# Nanobody substitutions against a bacterial DUF6922 domain-containing protein

The target was a bacterial DUF6922 domain-containing protein: MKKTMKLPRSLKPIFWSNNLNHLNIYKNKNYIIHQILIYGTMVDIRWLFKTYSKKEIIGVFVNKPSKNYPAEVYHFIKNYLLNLKNLELEADKYVTSVSGPVRQRASRSF

The starting binder, a nanobody numbered sequentially along its chain, was: QLQLVESGGGLVQPGGSLRLSCEASGFTSGSYFEGWYRQAPGKQRELVAYIYRGEGIVYADSVKGRFTISRDNAKNTVYLQMNSLRPEDTAIYYCAKLPRLPGGGFERYWGKGTPVTVSS

In silico complex, binder last:
């Protein structure tokens, strides 16, 4: 399936503006898929599924894990977006070590 | 200053209902995640319900069909309607948000919690 080589400009914030012109949907497939799954809006995610097959996206997610997912993002992507609820994956290959309170500034308000 | 403030907890009999609110202030962008956790005494904090990227709604199996999460964008408030409450729903309920931050990165924010007691 052939798609346009150009990435939509709406993806700029995900890839930093310097990198967008150097990305190729065939050469950079693993990176593009993970970045959009981690950081993309739902519009970006819809573009991802128009650009790559579901089989390709699942293949990258399962076989080429990236340890950059917040726990809640991983939970949704695996179980609801990709429908992989019954597949055992090693969550520590995906999830960043952020759990529990990340930021609670000392505040005198209240 | 980024804040989450929960309200609406209290004491209720089994079968009763409560509506929790989480008002967010100081957040200027959308979010990856916003929702509710709970922690019962002596137990780990657990996910209850969340709204993913403003569109996807997920519930823990233990609350599915009884709890409803929603949001009011104008008030920047997330709600948890809790119906058919059971004693095992007794916990401190925490609002949590994973906002989109300028410059990227991830910072999870928590409210102080609102206690819910379901007791006959």
């Amino acid at each position: 399936m052939k798609k346009t080589m150009k990435l939509p400009r709406s993806l700029k914030p995900i890839f930093w503006s310097n990198n967008l012109n150097h990305l190729n949907i065939y050469k950079n497939k693993n990176y593009i898929i993970h970045q959009i799954l981690i950081y993309g809006t739902m519009v970006d995610i819809r573009w991802l599924f128009k650009t790559y097959s579901k089989k390709e996206i699942i293949g990258v997610f399962v076989n080429k894990p990236s340890k950059n997912y917040p726990a809640e993002v991983y939970h949704f992507i695996k179980n609801y977006l990709l429908n992989l609820k019954n597949l055992e994956l090693e969550a520590d290959k995906y999830v960043t070590s952020v759990s529990g309170p990340v930021r609670q500034r000392a505040s005198r308000s209240f | 200053q980024l804040q989450l403030v929960e309200s609406g907890g209290g004491l209720v009999q089994p079968g009763g209902s409560l509506r929790l609110s989480c008002e967010a202030s100081g957040f200027t962008s959308g979010s990856y995640f916003e929702g509710w956790y709970r922690q019962a005494p002596g137990k780990q904090r657990e996910l209850v319900a969340y709204i993913y990227r403003g569109e996807g709604i997920v519930y823990a199996d233990s609350v599915k069909g009884r709890f409803t999460i929603s949001r009011d964008n104008a008030k920047n408030t997330v709600y948890l309607q809790m119906n058919s409450l059971r004693p095992e729903d007794t916990a401190i309920y925490y609002c949590a948000k994973l906002p989109r931050l300028p410059g990227g990165g991830f910072e999870r924010y928590w409210g102080k919690g609102t206690p819910v007691t379901v007791s006959s």

All structures and outcomes here were computed, and none was measured.

1. Changing the binder's R to Y at position 100 and R to K at position 108 gave a predicted loss against the starting design, the first incumbent. Binder R100 had hydrogen-bonded to the backbone of target Y39 and G40 and lain against T41, whereas the tyrosine met target F110 in a shifted pose. K108 preserved the salt bridge to target E72, so the missing backbone bonds seemed the likelier cause.

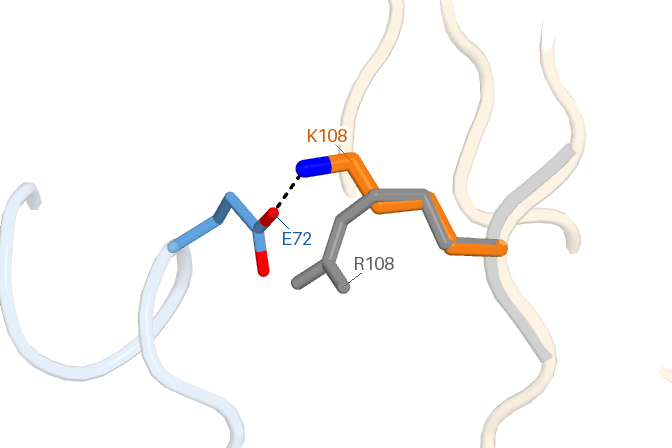
R to K at position 108 beside target E72, with the old binder laid onto the new pose, the old side chain gray, the new one orange and the target blue. Dashes in these pictures mark polar contacts in a single prediction; the discussion ignores those that don't recur across predictions.

2. The next mutant, Y to W at position 32 and V to E at position 58, showed a large predicted loss. Binder Y32 had rested against target Y39, and V58 against target F76 and Y80. The mutant could not be placed reliably. A charge beside those aromatic rings may have been costly, as may the bulkier tryptophan.

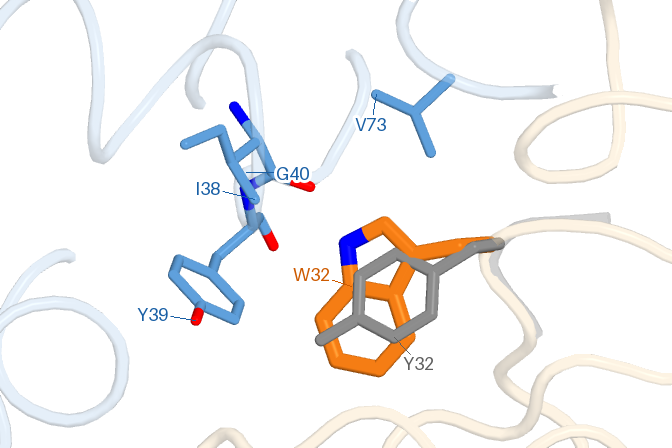
Y to W at position 32, with target I38, Y39, G40 and V73.

3. With Y to N at position 50, Y to V at position 52, V to M at position 58 and Y to D at position 109, predicted affinity decreased sharply. Binder Y50, Y52 and V58 had all touched target F76, and Y50 had hydrogen-bonded to target H75, while Y109 had no stable contact. No dependable complex emerged, perhaps because so much of the surface facing F76 changed at once.

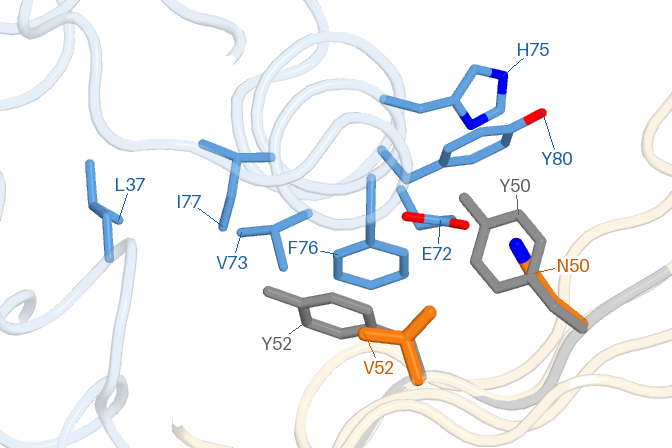
Y to V at position 52 and Y to N at position 50, laid onto the incumbent's pose near target V73, H75 and F76.

4. Substituting E to T at position 55 and R to P at position 100 produced a predicted loss. Binder T55 lost the salt bridge to target R46 and only grazed target M42. Proline, which cannot donate a hydrogen bond, kept none of the arginine's steady contacts with target Y39, G40 and T41. Either change could have accounted for the result.

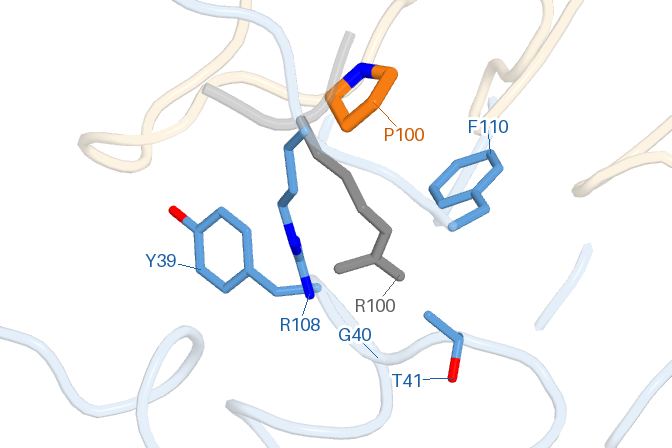
R to P at position 100, with target Y39, G40 and T41.

5. This mutant combined Y to I at position 52, F to V at position 106, E to I at position 107 and Y to G at position 109, and its predicted affinity decreased. Binder I52 still met target V73 and F76, and positions 107 and 109 had no lasting contact before or after. The small V106 kept target P70 but no longer reached I38 or Y39, a plausible source of the loss.

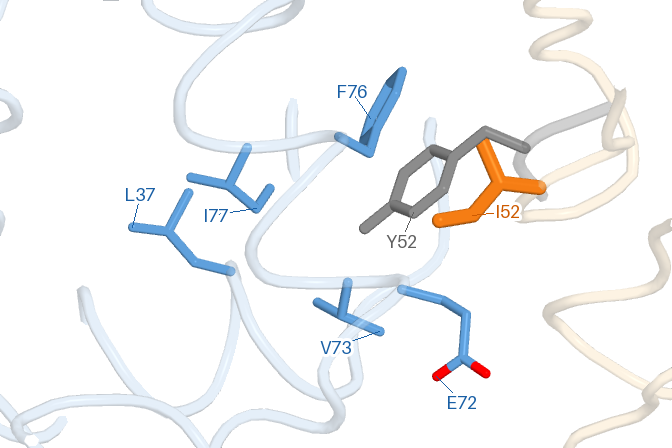
Y to I at position 52, with target V73 and F76.

6. Y to V at position 32 and G to V at position 56 brought a predicted gain, and this mutant became the incumbent. Binder G56 had only brushed target F76, whereas valine sat against both F76 and M42. Position 32 traded target Y39 for V73. As the pose shifted, binder Y52 reached target M42 and binder D61 formed a salt bridge with target K85. Fuller coverage of the hydrophobic patch probably helped, though neither substitution was tested alone.

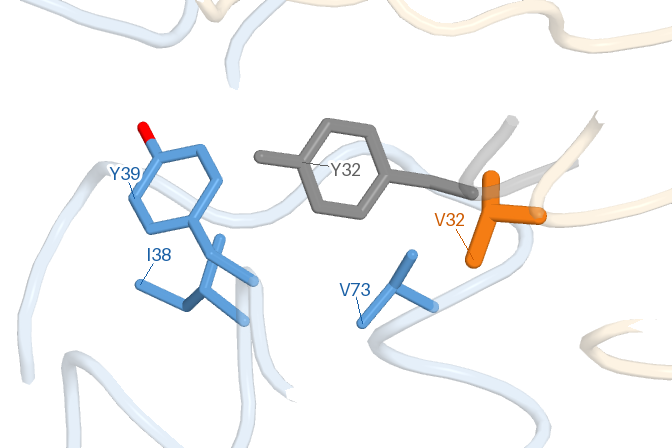
Y to V at position 32, with target I38, Y39 and V73.

7. Together, F to Y at position 33, Y to I at position 52, R to L at position 53 and E to D at position 55 decreased predicted affinity. Binder Y33 stayed against target E72, but I52 lost target M42. L53 touched target M42 and F76, yet could not replace the arginine's hydrogen bonds to the backbone of target I38 and G40. D55 lost the salt bridge to target R46, presumably because aspartate was too short.

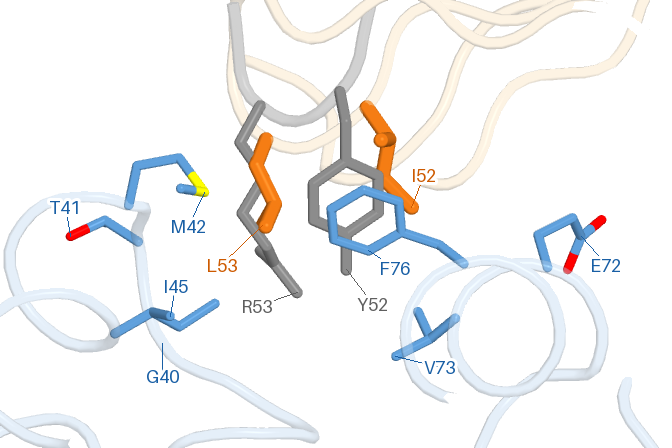
R to L at position 53 and Y to I at position 52, with target G40, M42, V73 and F76.

8. Y to R at position 52 with R to P at position 108 led to a large predicted loss, and the binding geometry was left uncertain. Binder Y52 had lain among target M42, V73 and F76, probably a poor setting for a charge. Proline also could not form the salt bridge that binder R108 had made with target E72.

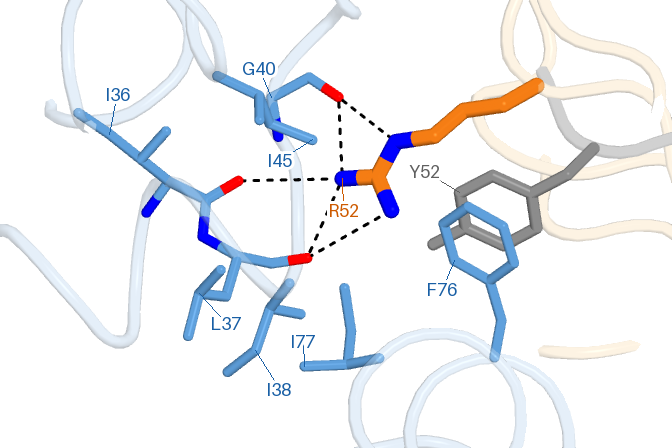
Y to R at position 52, with target L37, I38, F76 and I77.

9. After Y to F at position 59 and R to A at position 108, predicted affinity decreased steeply. Binder position 59 gave up only a glancing contact with target Y80. Alanine lost both the salt bridge and the close packing with target E72, which made position 108 the more likely cause.

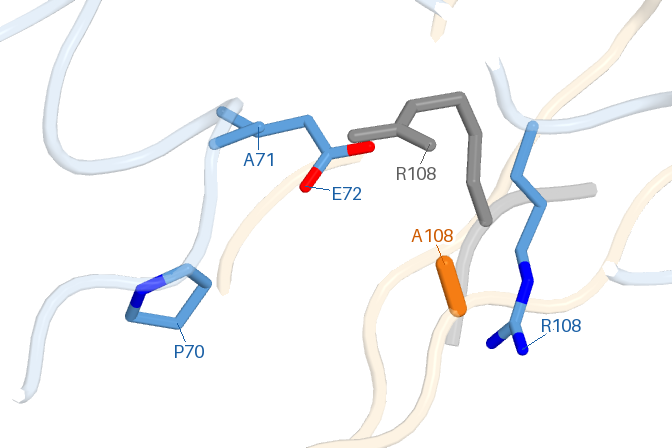
R to A at position 108, with target P70, A71 and E72.

10. Y to N at position 50 and Y to H at position 52 left predicted affinity about unchanged, and the incumbent stayed. Binder N50 lost target H75 and F76, while H52 held a ring against target F76 and E72. In the altered pose, the backbone of binder G105 hydrogen-bonded to target Y39, and binder F106 and E107 reached target V98 and S99, respectively. These CDR3 contacts may have offset the losses in CDR2.

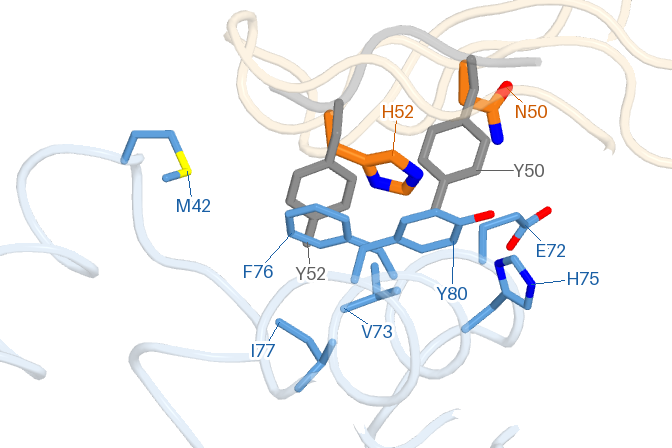
Y to H at position 52 and Y to N at position 50, with target E72, H75 and F76.

11. R to K at position 53 and G to Y at position 103 made no appreciable difference to predicted affinity and were not kept. Binder K53 made fewer contacts than arginine but retained the hydrogen bond to the backbone of target G40, which may have sufficed. Y103, like the glycine before it, merely skimmed target P101.

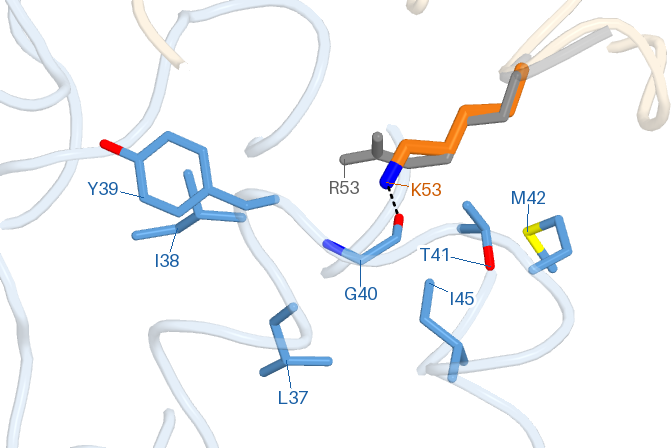
R to K at position 53, with target I38, G40, T41 and M42.

12. With L to M at position 98 and R to I at position 108, predicted affinity increased, and both were carried forward. Binder M98 kept target P70 and added E72. I108 gave up the salt bridge but lay against target E72 and R103, and the shifted pose brought binder W110 to target R105. The salt bridge thus appeared dispensable when other packing took its place.

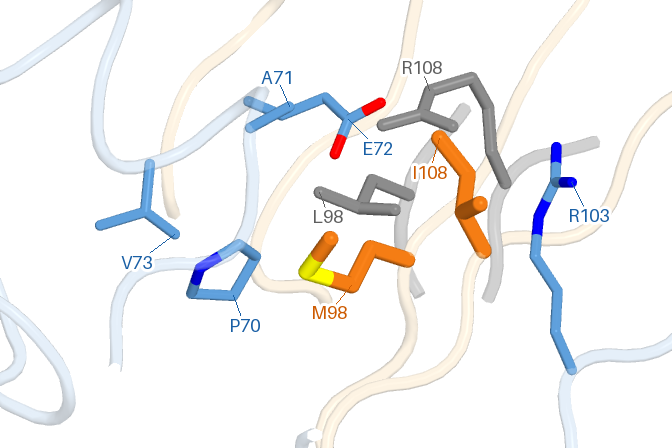
R to I at position 108 and L to M at position 98, with target P70, E72 and R103.

13. E to T at position 55 and I to R at position 108 resulted in a large predicted loss. Binder R108 regained its salt bridge to target E72, but the contacts with target R103 and, through binder W110, target R105 disappeared. T55 lost both target M42 and R46. The restored charge pair apparently could not make up for these losses.

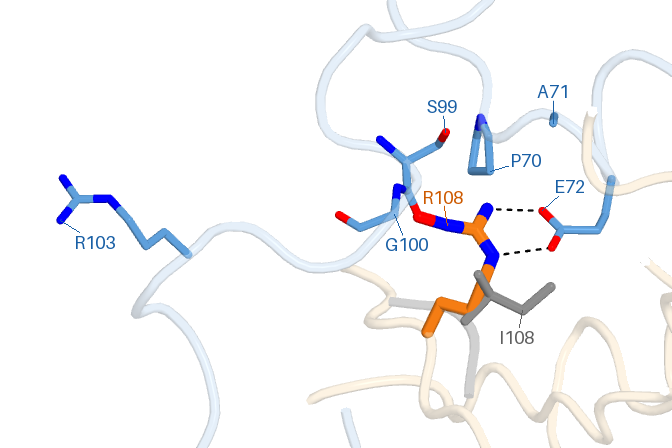
I to R at position 108, with target E72 and R103.

14. Pairing E to T at position 55 with M to L at position 98 decreased predicted affinity. Binder T55 again lacked the salt bridge to target R46, and L98 touched target P70 without reaching E72. Repeated losses with threonine pointed to a role for the glutamate, although another substitution always accompanied it.

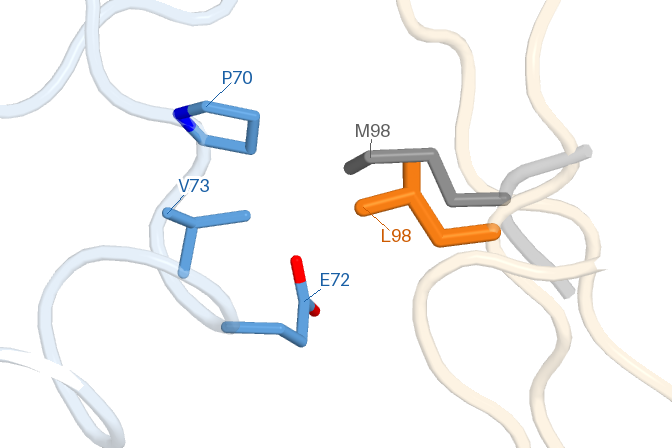
M to L at position 98, with target P70, E72 and V73.

15. The mutant with Y to T at position 50 and E to D at position 55 suffered a large predicted loss. In the incumbent, binder Y50 had engaged target H75 and F76, and E55 had engaged target M42 and R46. Shortening both side chains may have loosened both sites, but the modelled complex was too uncertain to show this.

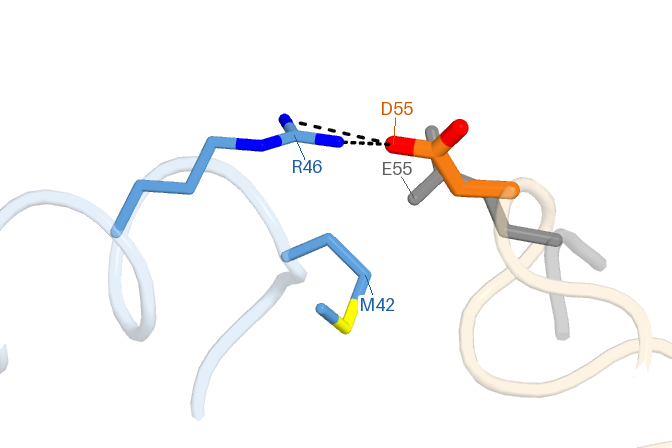
E to D at position 55, with target M42 and R46.

16. Y to F at position 50 and R to F at position 100 greatly decreased predicted affinity. Lacking the hydroxyl, binder F50 kept target F76 but lost H75, with which binder L47 also lost contact. F100 settled against target T41, where the arginine had by then made only light contact. The separation from H75 may have mattered, though mutant 10 had tolerated it while gaining contacts elsewhere.

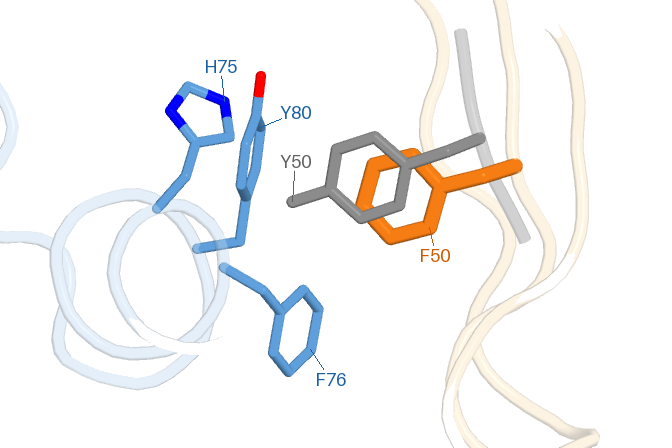
Y to F at position 50, with target H75, F76 and Y80.

17. Combining S to V at position 31, R to Q at position 53, P to L at position 99 and I to R at position 108 yielded a predicted gain and a new incumbent. Binder Q53 hydrogen-bonded to the backbone of target G40 and M42 and nestled against T41 and M42. Binder R108 recovered the salt bridge to target E72, and Y50 added a hydrogen bond to the backbone of target F76. These polar contacts plausibly contributed. V31 and L99 had no stable target contact, so the contacts did not explain any part they played.

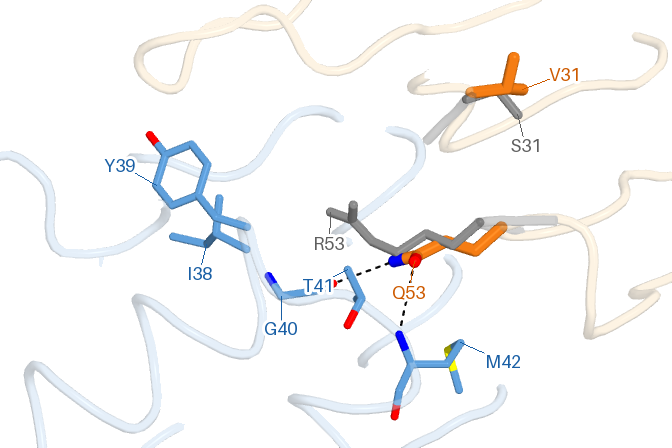
R to Q at position 53 and S to V at position 31, with target G40, T41 and M42.

Mutant 17 was the best design overall, with a large predicted gain over the start, from which it differed by V31, V32, Q53, V56, M98 and L99. Its sequence was: QLQLVESGGGLVQPGGSLRLSCEASGFTSGVVFEGWYRQAPGKQRELVAYIYQGEVIVYADSVKGRFTISRDNAKNTVYLQMNSLRPEDTAIYYCAKMLRLPGGGFERYWGKGTPVTVSS

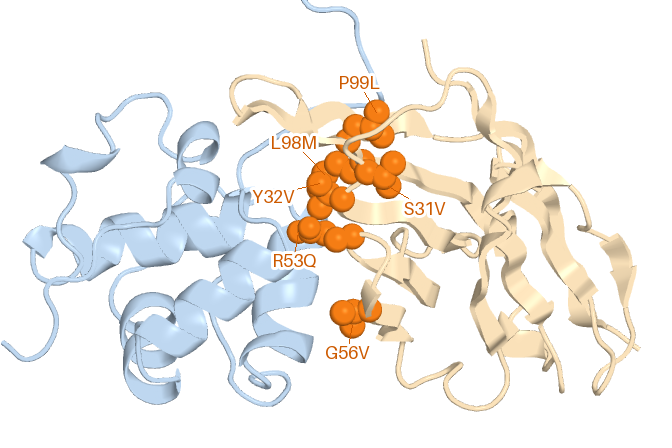
The whole final complex, with the target pale blue, the binder pale orange and the side chains that differ from the start as orange spheres.

Because substitutions always came in groups, the preferences at single positions remained inferences. The predictions favored a binder whose CDR2 covered target M42, V73, F76 and Y80, with a ring at position 52 and valines at 56 and 58. Binder Y50 supplied packing and a hydrogen bond to target H75, and was replaced without loss only alongside H52. At position 53, a side chain able to donate a hydrogen bond to the target backbone around G40 was favored: glutamine, arginine or lysine. Position 55 did best as glutamate, long enough to reach target R46.

In CDR3, the predictions favored binder R100 beside target Y39, F106 across target I38, Y39 and P70, and M98 against target P70 and E72. At position 108, both arginine and isoleucine served to cover target E72. Substitutions to avoid, judging by the mutants that carried them, were a shorter residue at binder position 55, an aliphatic residue or arginine at 52, leucine at 53, glutamate at 58, phenylalanine or threonine at 50, an aromatic residue or proline at 100, and alanine or proline at 108.